Q: The target is a SWIM-type domain-containing protein from Mortierellaceae: MSQPHLPYTPRAVDALQALLNSVAEAGEFTDDYIMVLTTLCGQFGDLENTVVMGALRLLDMSDSVEKITAERSRRYLYKVRDIEMENMFYVCRPSQRYCSCGKFLQVLSSDAIVCEHVLAAQLTGALGALKESVVSDKDFLEHS

The starting nanobody, numbered sequentially, is: EVQLVESGGGLVQAGGSLRLSCVASGITIKDNALAWYRQPPGNERDWVATIGPNVVLYADSVKGRFTVSRDNAKNTLYLQMNSLEPEDTATYYCWDEYNKIWGQGTLVTVSS

Predicted starting complex, target first:
């Protein structure tokens, strides 16, 4: 017999950020972290673990995530490659809960979990494994 | 049957301490991720802490004051709460993601 449903979904942003901070402090993403991430994402809307598994596949790929920063304004975005198509990238802005893959339009019940591309960028950043580029502010607009 | 039973709640003065227990039956908690949540009166349920086999994560609001631990022999999850503040007043729940179950909760009231 299932438990009664509770009236509120727990807030995702604090839990995910705590996980990202812990990964950054450890400098590694172990099986324990995968278990905890899967649990958190399931509670916050990733019911079939689709987002988590996609992010893990991207983490297994070299150079899958690049952070591009505008030289003067210091605006930034992430480019995250498509798993299948080598020349296909998505533009991600985690602070704005945006990814050009379009999944953010499905509006999850969580304010922190958007798609596998945003999650991969957050995890790669926590691990210190980002490929980073600094471009002119003019060139930055062309990456947008 | 799978059950989680919280205990240890009560009335405590600000600055005081309490230890909550969550006893699991029907499952073995040794290799699972478990969590503590709390629901203040009239408010949404908030995440407090999550424990995996070798990793513990805390909400910023409780970090440094609360400690989660586990006794695998007793199949029990603990929450040690120190330096309690009135805003810690809530019903505290343990949660098992694998079986998707909550305990019944235990009430902690912190008086000013």

A: Every effect on binding described here, like every structure, comes from computation rather than experiment.

Q: The binder's Leu57, in CDR2, rests against target Ala18, Leu19 and Val36, while Lys100 and Ile101 in CDR3 make no lasting contact. Is Leu57→Ser/Lys100→Leu/Ile101→Leu a predicted improvement or regression?

A: A large regression, with no reliable placement on the target. Serine may be too small and polar for that hydrophobic patch, though the other mutations could contribute.

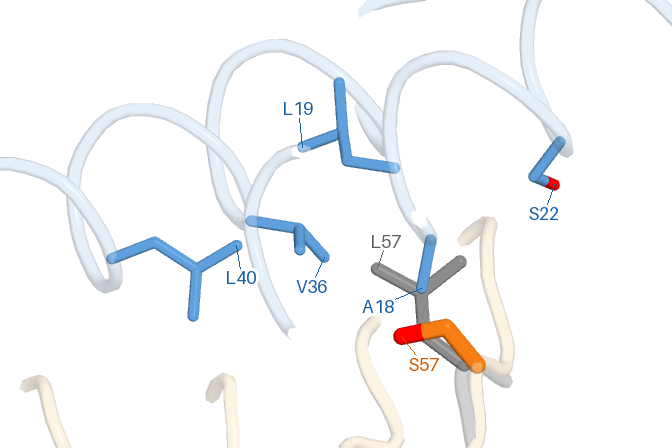
Leu57→Ser overlaid on the earlier pose near target Ala18, Leu19 and Val36, with the old side chain gray, the new one orange and target residues blue. Here and below, any dashes link polar atoms that lie close in one sampled model; the text counts only contacts that most of the models share.

Q: Pro53 in CDR2 lies against target Asp32 and Met35. Say we introduce Pro53→Arg: gain, loss or no real change in predicted binding?

A: A large gain, and this becomes the parent sequence. Arg53 keeps the Met35 contact, and both it and binder Val55 gain backbone hydrogen bonds to Asp32, though binder Asn54 loses some contact there. Unlike proline, arginine has a backbone NH to donate, which may help the loop grip this carboxylate.

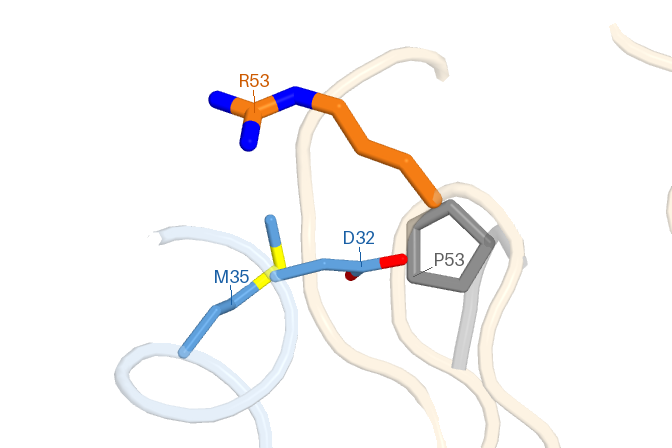
Pro53→Arg beside target Asp32 and Met35.

Q: Asp31 in CDR1 grazes target Met35; in CDR2, Thr50 meets target Thr39 and Tyr58 grazes target Ala18. Does Asp31→Lys/Thr50→Asn/Tyr58→Lys improve predicted binding?

A: No, it is much worse. The lysines remain peripheral, Asn50 meets target Val36 and Leu40, and binder Ala33 loses target Thr39. A polar amide may suit those hydrophobic neighbors poorly.

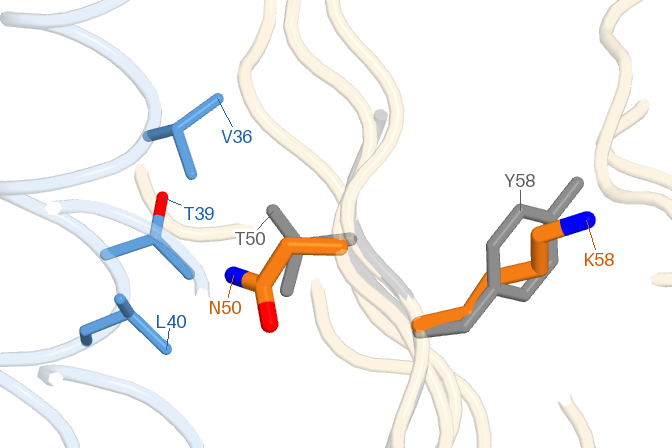
Thr50→Asn/Tyr58→Lys with target Val36, Thr39 and Leu40.

Q: Ala33 in CDR1, Thr50, and Glu97 in CDR3 all touch target Thr39, and Ala33 also meets Met35. Does Ala33→Phe/Thr50→Ser/Glu97→Leu advance or set back predicted binding?

A: It is a major setback, leaving no dependable pose. Phenylalanine might crowd the target helix, but its effect is not isolated.

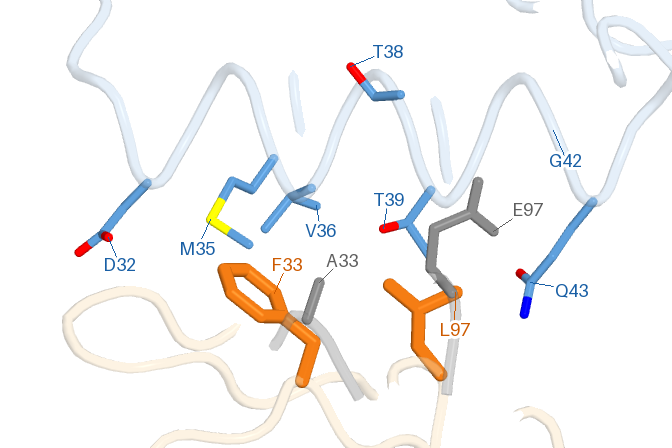
Ala33→Phe/Glu97→Leu near target Met35, Thr39 and Gln43.

Q: Gly52 in CDR2 only brushes target Asp32, Met35 and Val36. With Gly52→Val, is the prediction a gain, a loss or no change?

A: A large loss. Val52 presses on Met35 and Val36 and the binder shifts, pulling its Ala33 off target Met35 and Thr39 and its framework Tyr37 off target Gln43. New salt bridges, including Arg53 to target Asp32, do not compensate. There seems to be little room for a side chain here.

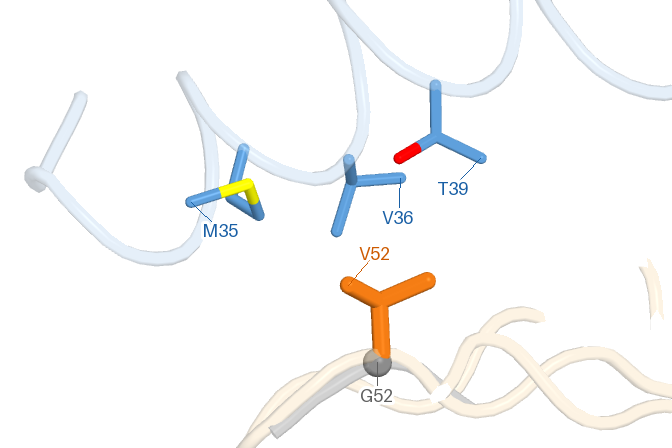
Gly52→Val by target Met35, Val36 and Thr39, with the earlier binder overlaid on the new pose.

Q: Arg53 holds target Asp32 and Met35, Leu57 covers target Ala18, Leu19 and Val36, and Tyr58 skims Ala18. Should Arg53→Ala/Leu57→Phe/Tyr58→Trp bind better?

A: No, predicted binding is far worse, and the placement is uncertain. Lost arginine packing or oversized aromatic rings could be responsible.

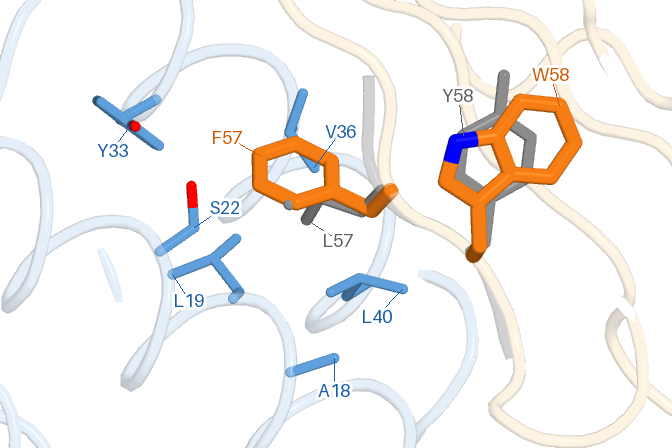
Leu57→Phe/Tyr58→Trp near target Ala18, Leu19 and Val36.

Q: Gly52 sits just off target Asp32, Met35 and Val36, and Leu57 on its hydrophobic patch. Is Gly52→Pro/Leu57→Ile an expected improvement or regression?

A: A large regression. The binder shifts, with Pro52 against target Asp32 and Ile57 against target Leu19, Ser22 and Tyr33. Arg53 trades its backbone bond to Asp32 for a salt bridge, and binder Trp95 leaves target Gln43. Proline may distort the loop, so isoleucine cannot be judged separately.

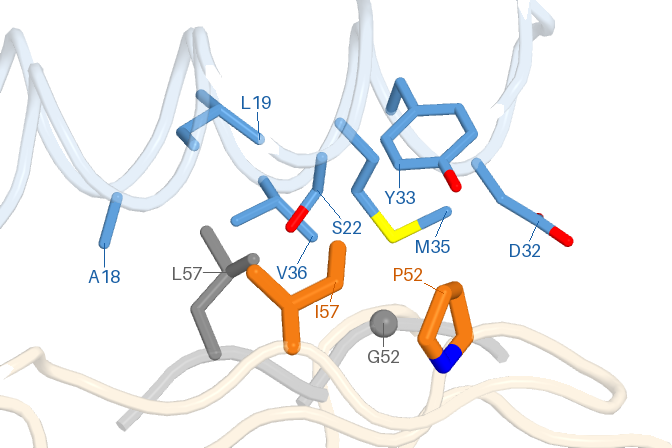
Gly52→Pro/Leu57→Ile with target Leu19, Ser22, Asp32 and Tyr33.

Q: Ala33 touches target Met35 and Thr39, Gly52 skims target Asp32, and Val55 bonds to Asp32 through its backbone while touching target Tyr33 and Val36. Suppose we make Ala33→Pro/Gly52→Glu/Val55→Tyr: predicted gain or loss?

A: A heavy loss, with no trustworthy pose. Glu52 is a plausible cause, bringing bulk and negative charge close to Asp32.

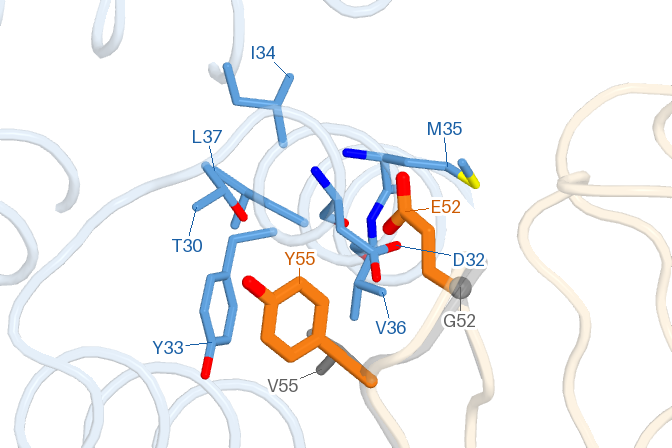
Gly52→Glu/Val55→Tyr overlaid on the parent's pose near target Asp32, Tyr33 and Val36.

Q: Ile51 in CDR2 and its neighbor Gly52 both lightly touch target Val36. Does Ile51→Leu/Gly52→Ala raise predicted binding?

A: No, it falls sharply. Leu51 makes no stable contact and Ala52 just grazes Val36. Binder residues 53 to 55 lose their backbone bonds to target Asp32, while Arg53 forms a salt bridge with it. Even these modest mutations apparently upset the loop's shape.

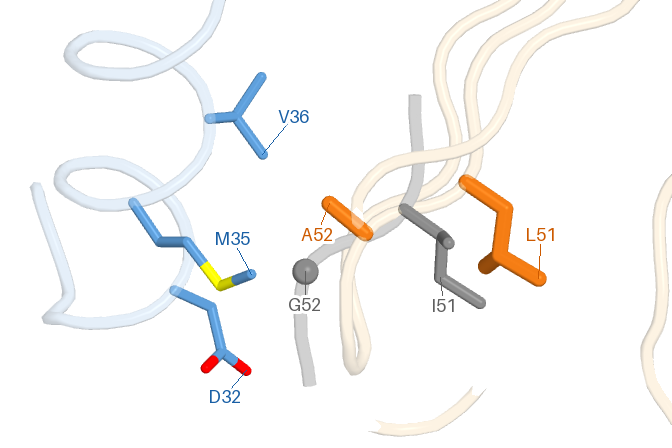
Ile51→Leu/Gly52→Ala near target Asp32, Met35 and Val36.

Q: Given Ile51's faint contact with target Val36, is Ile51→Phe alone predicted to be better or worse?

A: Worse. Phe51 has no lasting target contact, Arg53 again swaps its backbone bond to target Asp32 for a salt bridge, and binder Ala33 loses target Met35. Position 51 probably supports the loop from within.

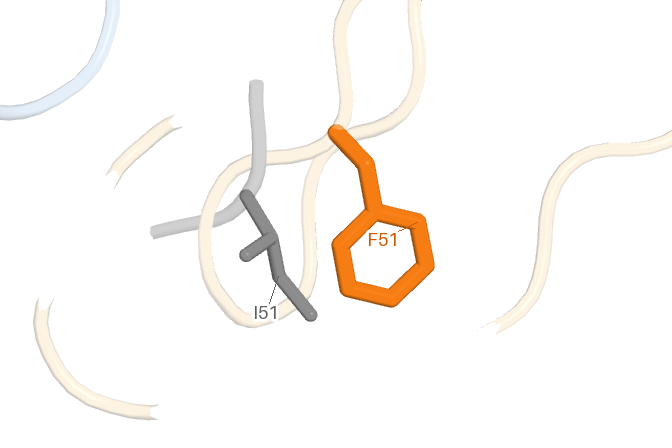
Ile51→Phe, with no target residue close enough to draw.

Q: Ala33 sits against target Met35 and Thr39, and Tyr58 at the edge of target Ala18. Would Ala33→Glu/Tyr58→Ile give a predicted gain or loss?

A: A large loss, without a credible pose. Glutamate may be poorly tolerated against Met35 and near target Asp32, though losing Tyr58 could also matter.

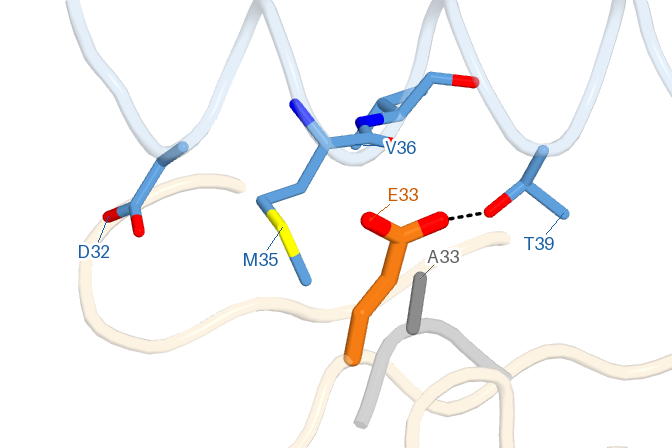
Ala33→Glu near target Asp32, Met35 and Thr39.

Q: Ala33 and Glu97 both meet target Thr39, and Asn54 in CDR2 makes a backbone bond to target Asp32. Does Ala33→Pro/Asn54→Glu/Glu97→Met help predicted binding?

A: Yes, it goes up, making this the parent sequence. In a shifted pose, Pro33 rests on target Met35, Glu54 keeps the backbone bond, and Met97 reaches both Thr39 and target Leu40, although Leu57 leaves target Val36. Methionine plausibly suits that largely nonpolar surface better than a charge, but the credit cannot be divided. Pro33 is evidently tolerable, so its earlier failure likely involved the accompanying mutations.

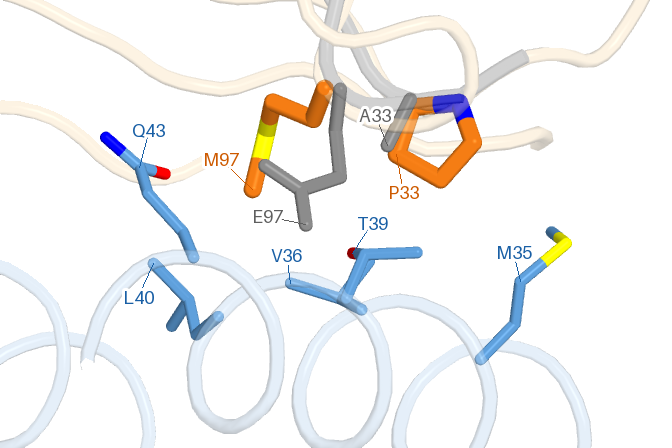
Ala33→Pro/Glu97→Met by target Met35, Thr39 and Leu40, with the earlier binder overlaid on the new pose.

Q: Leu57 now contacts target Ala18 and Leu19. Is Leu57→Lys a modelled improvement or regression?

A: A severe regression, with no convincing placement. This single mutation suggests that the hydrophobic patch cannot accommodate a charge in place of leucine.

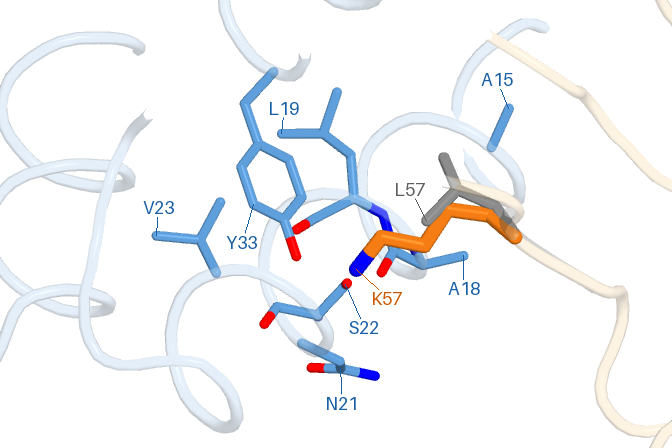
Leu57→Lys overlaid on the parent's pose near target Ala18 and Leu19.

Q: Val55 makes a backbone bond to target Asp32 and nestles against it and target Tyr33. Say we introduce Val55→Ile: predicted gain, loss or no real change?

A: No real change, so valine stays. Ile55 preserves those contacts and adds target Val36. The similar branched side chain seems to fit without offering an advantage.

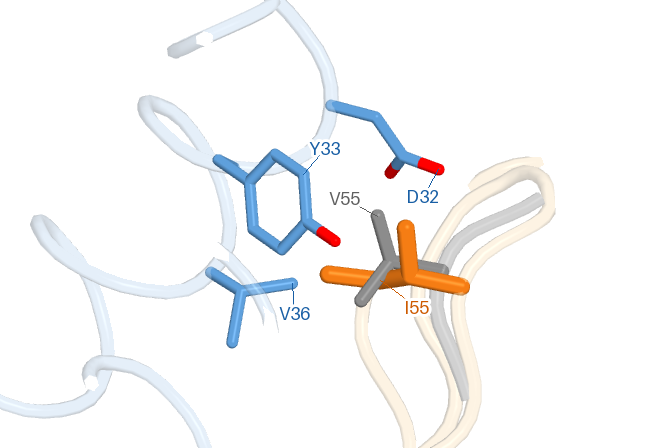
Val55→Ile beside target Asp32, Tyr33 and Val36.

Q: Thr28 in CDR1 has no consistent contact, and Lys100 brushes target Gln3 and Leu47. Is Thr28→Asp/Lys100→Asp expected to bind better?

A: Yes, predicted binding rises, and this is the new parent sequence. Asp100 settles against target Gln43, to which Met97 gains a backbone hydrogen bond. The shorter side chain may let CDR3 sit closer. Asp28 remains off the interface, but an indirect contribution is possible.

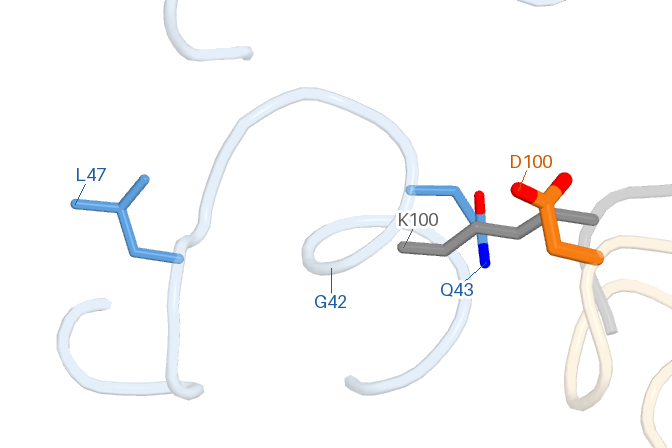
Lys100→Asp near target Gly42, Gln43 and Leu47.

Q: Glu54 and Val55 both make backbone bonds to target Asp32, and Val55 also touches target Tyr33. Does Glu54→Lys/Val55→Trp come out ahead or behind in predicted binding?

A: Behind. Lys54 scarcely reaches Asp32 despite its opposite charge. Trp55 hydrogen-bonds to Asp32 and covers target Tyr33 and Val36, but the pose moves, and Met97 and Asp100 lose their hold on target Gln43. The bulky ring may tilt the binder at CDR3's expense.

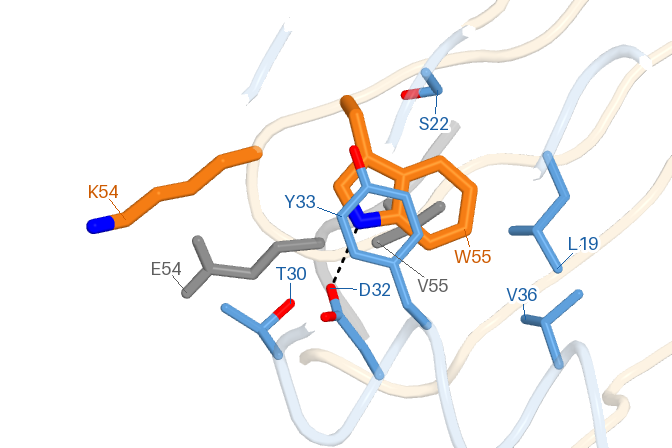
Glu54→Lys/Val55→Trp near target Asp32, Tyr33 and Val36.

Q: Leu57 still lies on target Ala18 and Leu19. In this parent sequence, is Leu57→Lys a predicted gain or loss?

A: A large loss, again without a reliable pose. The added CDR3 contacts apparently cannot offset a charge on this patch.

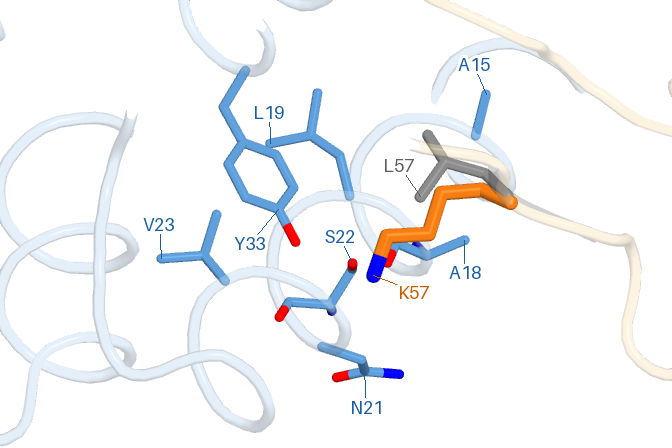
Leu57→Lys overlaid on the current parent's pose near target Ala18 and Leu19.

Q: Which design is best overall?

A: The one carrying Thr28→Asp/Ala33→Pro/Pro53→Arg/Asn54→Glu/Glu97→Met/Lys100→Asp, with a confidently modelled interface and far better predicted binding than the start.

Its sequence is: EVQLVESGGGLVQAGGSLRLSCVASGIDIKDNPLAWYRQPPGNERDWVATIGREVVLYADSVKGRFTVSRDNAKNTLYLQMNSLEPEDTATYYCWDMYNDIWGQGTLVTVSS

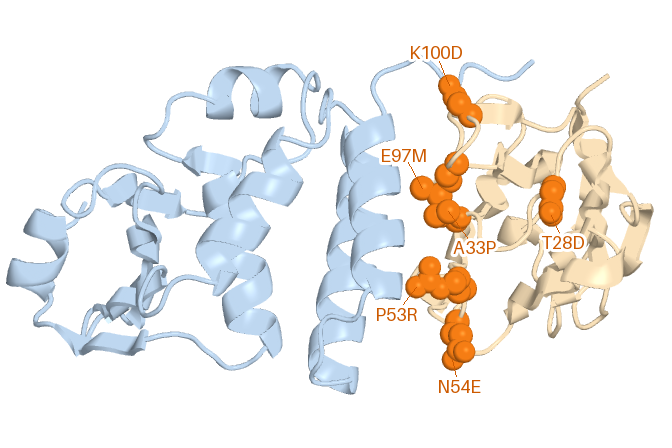
The final complex, with the target pale blue, the binder pale orange and side chains that differ from the start as orange spheres.

Q: What does this target want from a binder?

A: The predictions favor a CDR2 loop whose backbone at Arg53, Glu54 and Val55 hydrogen-bonds to target Asp32. That means keeping Ile51 and Gly52, with valine or isoleucine at 55 against target Tyr33. They also favor nonpolar contacts along the target's helices: Leu57 on Ala18 and Leu19, compact Pro33 on Met35, Val36 and Thr39, and flexible Met97 on Thr39 and Leu40. Binder Trp95, Asp100 and the Met97 backbone gather around target Gln43.

In the framework, Trp47 covers target Asp14, Ala15 and Ala18, and Asp46 forms a salt bridge with target Arg11, though neither binder residue is varied here.

The predictions argue against a side chain at 52, an aromatic ring at 51, a charge at 57, and trading the backbone bonds to Asp32 for a salt bridge. Less certainly, since they appear only in combinations, they disfavor bulky or charged residues at binder position 33 and large rings at 55.